Mutating a minibinder against 6,7-dimethyl-8-ribityllumazine synthase

The target is bacterial 6,7-dimethyl-8-ribityllumazine synthase.

Target sequence: MTQAITGRTDGAGLRIGIVAALWNDFITGKLLEGALETLQLHGVHEDDVTVVRCPGSFEIPIVASTMAESGCYDAIVTLGVVIKGDTAHFEYVSGPVADSIARISVDTGIPCVFGVLTTYTIEQAQERAGGGMGNKGAEAAVVALQMASILTQLDEAHARQES

Starting binder: SYLQAVLRELKRLFRKAGRRIRLAESDEEAEEAVRELREELARVAAEAAPGLSPAERREVERLAALLVFMAEQAVEQWRERAREEERR

All structures here, and all verdicts on whether a mutation helps, harms or leaves binding alone, come from computation rather than measurement.

Step 1. What happens when the starting binder takes lysine 11 to arginine, leucine 63 to glutamate and leucine 66 to arginine?

Prediction: The set is predicted to improve binding and becomes the current lead. Leu66 has no stable target contact, whereas the longer, polar Arg66 hydrogen-bonds to the backbone of target Ser70. Arg11 still rests against target Gly71 but lacks the lysine's hydrogen bond to the backbone of target Glu69, and position 63 stays out of contact. The new bond is a plausible source of the gain, though no mutation is tested alone.

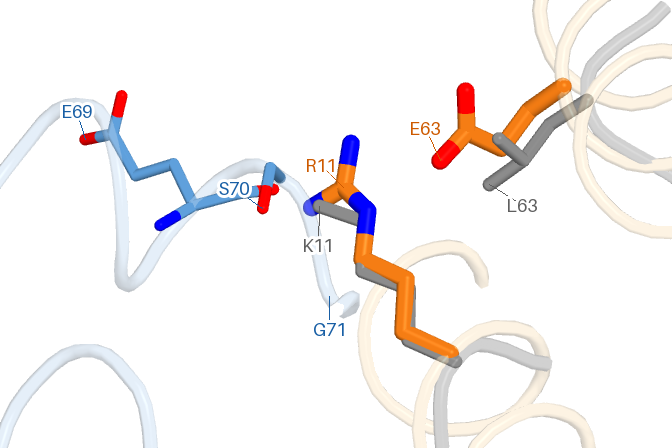
Lysine 11 to arginine and leucine 63 to glutamate, with old side chains gray, new ones orange, and target Glu69, Ser70 and Gly71 blue. In every panel, a dashed line is a polar contact in that particular model; a bond that most other predictions lack is treated as absent in the text.

Step 2. How does the current lead respond to arginine 66 to phenylalanine with arginine 81 to tyrosine?

Prediction: Predicted affinity decreases sharply, with no reliable bound structure, so the lead stands. In the lead, Arg66 bonds to target Ser70, while Arg81 lies against target His45 and forms a salt bridge with target Asp48. Phenylalanine's ring cannot donate that hydrogen bond and tyrosine has no positive charge, so either loss could be responsible.

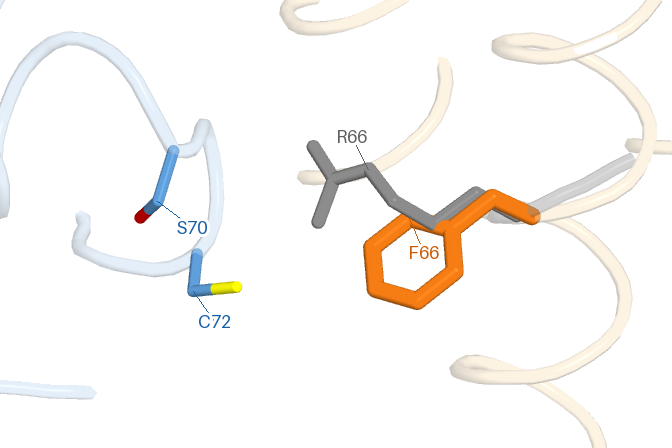
Arginine 66 to phenylalanine, overlaid on the lead's pose, with target Ser70 and Cys72.

Step 3. What if the binder pairs arginine 15 to isoleucine with arginine 66 to phenylalanine?

Prediction: The pair is computed to be highly unfavorable and is dropped. The variant cannot be placed with confidence. Binder Arg15 normally lies across target Gly71 and Ile110, which a short, branched isoleucine may not reach. The donor to target Ser70 is also removed again, so position 15 cannot be singled out.

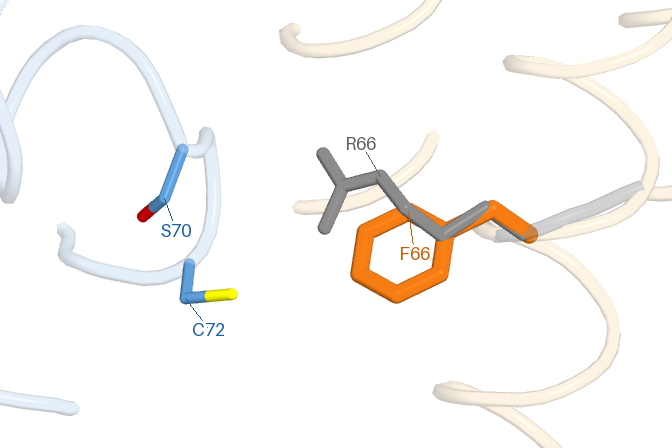
Arginine 66 to phenylalanine, superimposed on the lead's pose beside target Ser70 and Cys72.

Step 4. What follows from arginine 19 to glutamate and arginine 22 to tryptophan?

Prediction: Predicted binding is greatly reduced, no credible complex emerges, and both arginines stay. Binder Arg19 hydrogen-bonds to the backbone of target Asp10 and Ala12. Binder Arg22 bonds to the backbone of target Gly13 and pairs with target Asp74. This patch of oxygen atoms suits positively charged donors, so it probably repels glutamate, while bulky tryptophan cannot replace the salt bridge.

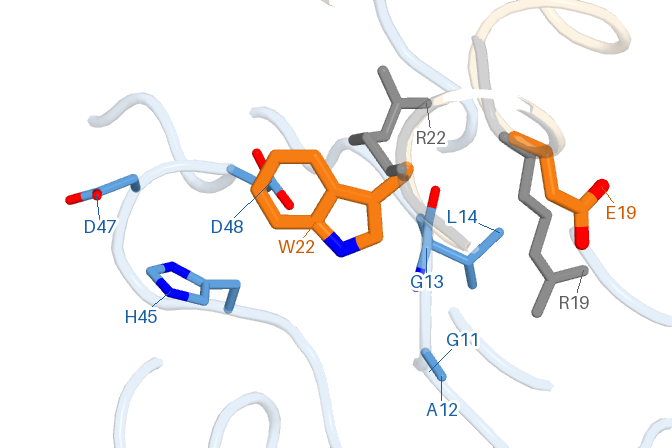
Arginine 19 to glutamate and arginine 22 to tryptophan, overlaid on the lead's pose near target Ala12, Gly13 and Leu14.

Step 5. How do arginine 11 to histidine, leucine 23 to arginine and glutamate 63 to serine fare together?

Prediction: They are predicted to impair binding severely and are discarded. The bound position becomes uncertain. Histidine may be too short to preserve Arg11's contact with target Gly71, and arginine puts a charge where Leu23 offers a nonpolar surface to target Ala12 and Gly13. Glu63 has no lasting target contact, making it a less obvious suspect.

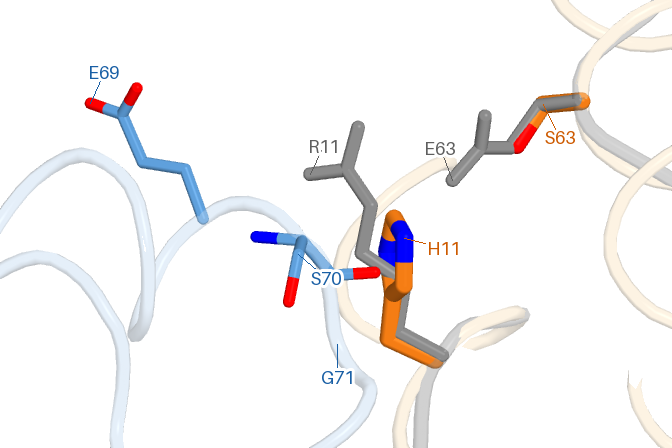
Arginine 11 to histidine and glutamate 63 to serine, laid over the lead's pose with target Glu69, Ser70 and Gly71.

Step 6. What is the effect of glutamine 4 to lysine with alanine 82 to arginine?

Prediction: Predicted affinity increases, and both mutations join the current lead. Neither position holds a steady target contact before or after. Elsewhere, binder Arg19 trades its backbone bonds to target Asp10 and Ala12 for a salt bridge with target Asp74. Extra positive charge may complement this aspartate-rich site, but direct contacts do not explain the gain.

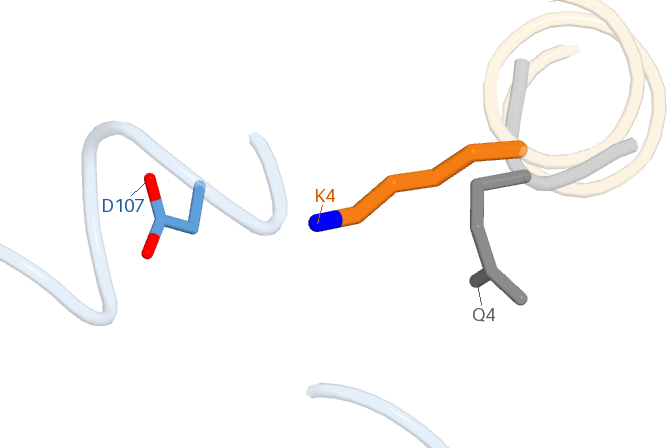
Glutamine 4 to lysine, shown with target Asp107.

Step 7. What comes of phenylalanine 14 to tyrosine and arginine 66 to serine?

Prediction: The combination is computed to be strongly unfavorable, leaving the lead in place. Phe14 sits against target Gly71, whereas Tyr14 only grazes target Gly71 and Cys72. Ser66 loses the bond to target Ser70, presumably for lack of reach. Binder Met70 also loses its contact with target Cys72, and binder Arg19 returns to its backbone partners.

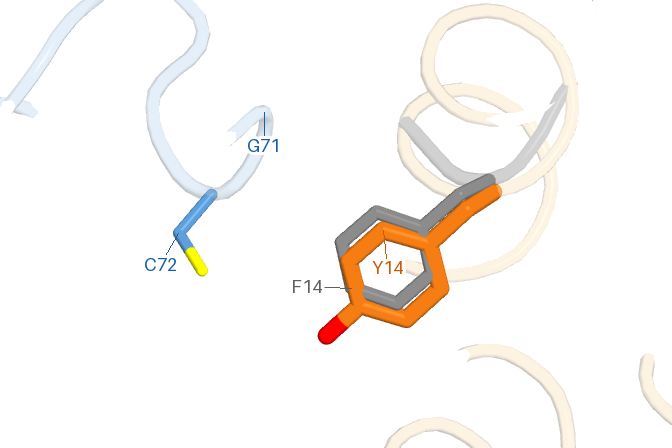
Phenylalanine 14 to tyrosine beside target Gly71 and Cys72.

Step 8. What about phenylalanine 14 to tyrosine with serine 26 to arginine and methionine 70 to leucine?

Prediction: Predicted binding is essentially unchanged, and the mutations are not adopted. Tyr14 keeps the contact with target Gly71, Leu70 only brushes target Cys72, and loop position 26 stays unengaged. Binder Arg19 again switches to its backbone partners. Since tyrosine is tolerated here, the loss in step 7 more likely stems from removing Arg66.

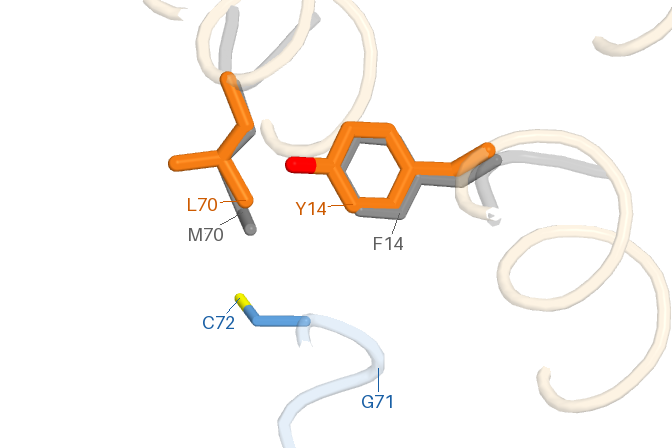
Phenylalanine 14 to tyrosine and methionine 70 to leucine, with target Gly71 and Cys72.

Step 9. How does the lead fare with glutamate 25 to glycine and valine 68 to leucine?

Prediction: The pair is computed to be roughly neutral and is left behind. Neither position engages the target in either form. Binder Arg12 loses its close packing against target Asp155, as it also does in step 8, but retains the salt bridge, suggesting that this packing matters little.

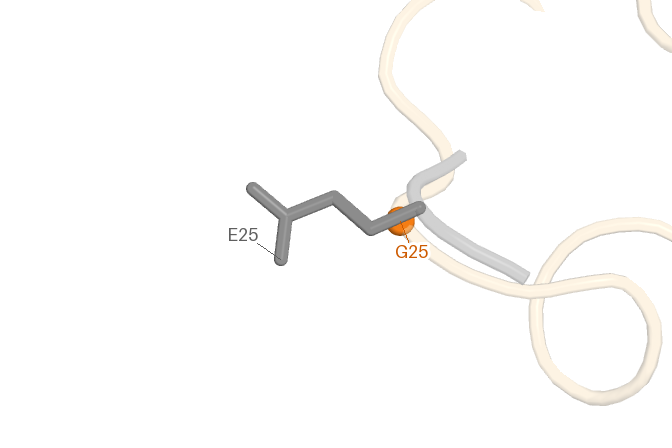
Glutamate 25 to glycine, with no target residue near enough to draw.

Step 10. What results from arginine 11 to phenylalanine and arginine 81 to methionine?

Prediction: A large decrease in predicted affinity rules the pair out, and no dependable complex is found. Methionine cannot reproduce Arg81's salt bridge with target Asp48, and a rigid ring may fit poorly where flexible Arg11 meets target Gly71. Their separate effects are unknown.

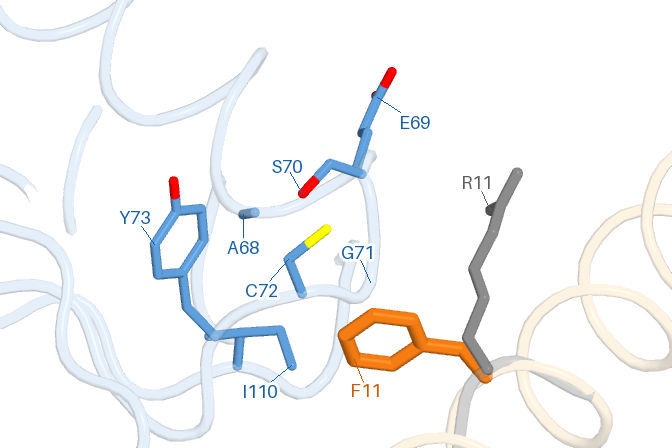
Arginine 11 to phenylalanine, overlaid on the lead's pose near target Glu69, Ser70, Gly71 and Ile110.

Step 11. What do arginine 11 to histidine, arginine 12 to glutamate and phenylalanine 14 to leucine do?

Prediction: They are predicted to impair binding greatly and are not kept. The binder has no well-defined placement. Glutamate would turn Arg12's attraction to target Asp155 into repulsion, while smaller side chains at positions 11 and 14 probably cover target Gly71 less well.

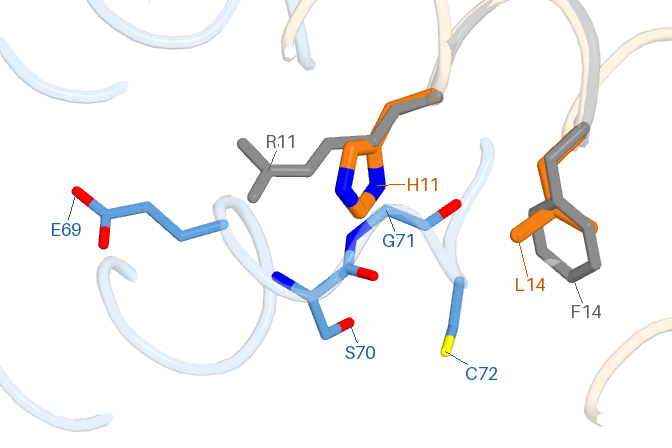
Arginine 11 to histidine and phenylalanine 14 to leucine, superimposed on the lead's pose with target Glu69 through Cys72.

Step 12. What if the binder takes arginine 15 to asparagine and glutamate 85 to glycine?

Prediction: Predicted binding is much reduced, with no trustworthy bound structure, and the lead is retained. Asparagine, like isoleucine in step 3, may be too short to span target Gly71 and Ile110. Glu85 only skims target His45, but glycine could also loosen the binder's third helix.

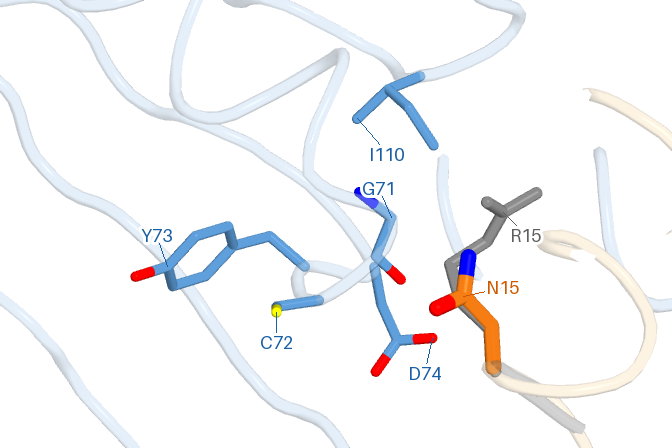
Binder arginine 15 to asparagine, laid over the lead's pose near target Gly71, Asp74 and Ile110.

Step 13. How do arginine 8 to leucine and leucine 23 to phenylalanine affect binding?

Prediction: They are computed to be very unfavorable and are set aside. The variant's position on the target is unresolved. Arg8 hydrogen-bonds to the backbone of target Asp107 and leans on target Thr108, and leucine's side chain cannot supply that bond. Phenylalanine may also be too bulky where Leu23 meets target Ala12 and Gly13.

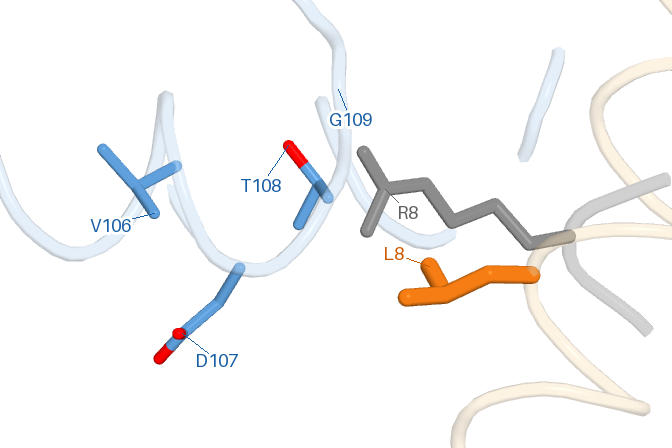
Arginine 8 to leucine, with target Val106, Asp107, Thr108 and Gly109.

Step 14. What happens with arginine 22 to lysine and arginine 81 to histidine?

Prediction: Predicted affinity decreases steeply, no convincing complex forms, and the lead stays. Lysine keeps the charge but lacks arginine's broad, forked tip, which may be needed to engage target Gly13 and Asp74 together. Histidine, shorter and mostly neutral, is probably a poor partner for target Asp48. Either mutation could account for the loss.

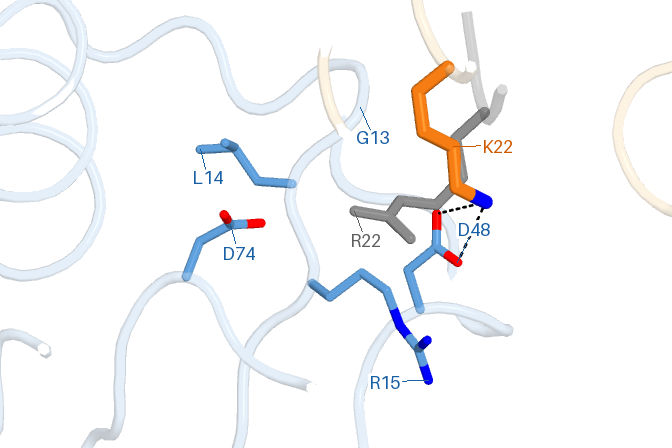
Arginine 22 to lysine near target Gly13, Arg15 and Asp74.

Step 15. What follows when the binder takes alanine 64 to valine and alanine 74 to aspartate?

Prediction: Predicted binding is improved, and this variant becomes the current lead. Where alanine has no stable contact, binder Asp74 forms a salt bridge with target Arg15, a positive residue in a largely acidic site. Position 64 remains out of contact, and binder Arg19 leaves target Asp74 for the backbone of target Asp10 and Ala12. The new charge pair is the likeliest explanation, although Val64 may contribute.

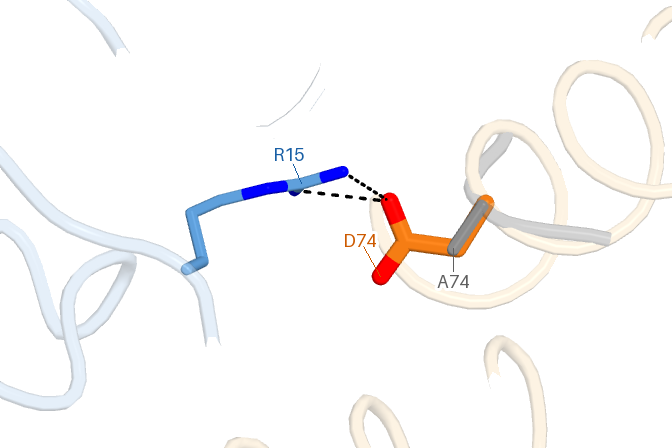
Binder alanine 74 to aspartate, shown with target Arg15.

The best design overall combines the mutations of steps 1, 6 and 15, and its predicted binding is far better than the starting binder's. In its confidently modelled interface, binder Gln77 also hydrogen-bonds to target Arg15.

Final binder: SYLKAVLRELRRLFRKAGRRIRLAESDEEAEEAVRELREELARVAAEAAPGLSPAERREVEREVARLVFMAEQDVEQWRERRREEERR

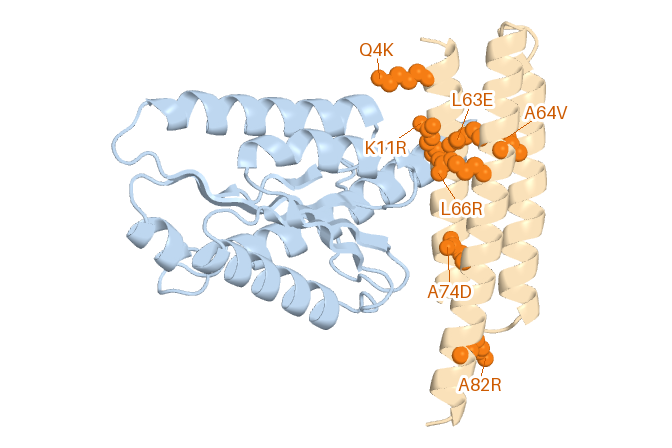
The whole final complex, with the target pale blue, the binder pale orange and side chains that differ from the start as orange spheres.

The predictions favor long, positively charged hydrogen-bond donors facing this target's backbone oxygens and aspartates. On the binder's first helix, Arg8, Arg19 and Arg22 bond to the target backbone, while Arg12 and Arg22 pair with target Asp155 and Asp74, respectively. Binder Arg11, Arg15 and an aromatic ring at position 14 cover target Gly71, and Leu23 fits against target Ala12 and Gly13. On the third helix, the favored residues are Arg66 for target Ser70, Arg81 for target Asp48, and aspartate at position 74 for target Arg15.

The predictions disfavor replacing the interface arginines with shorter, aromatic or acidic residues, or enlarging Leu23. Because every step combines mutations, this overall pattern is better supported than the verdict on any single position.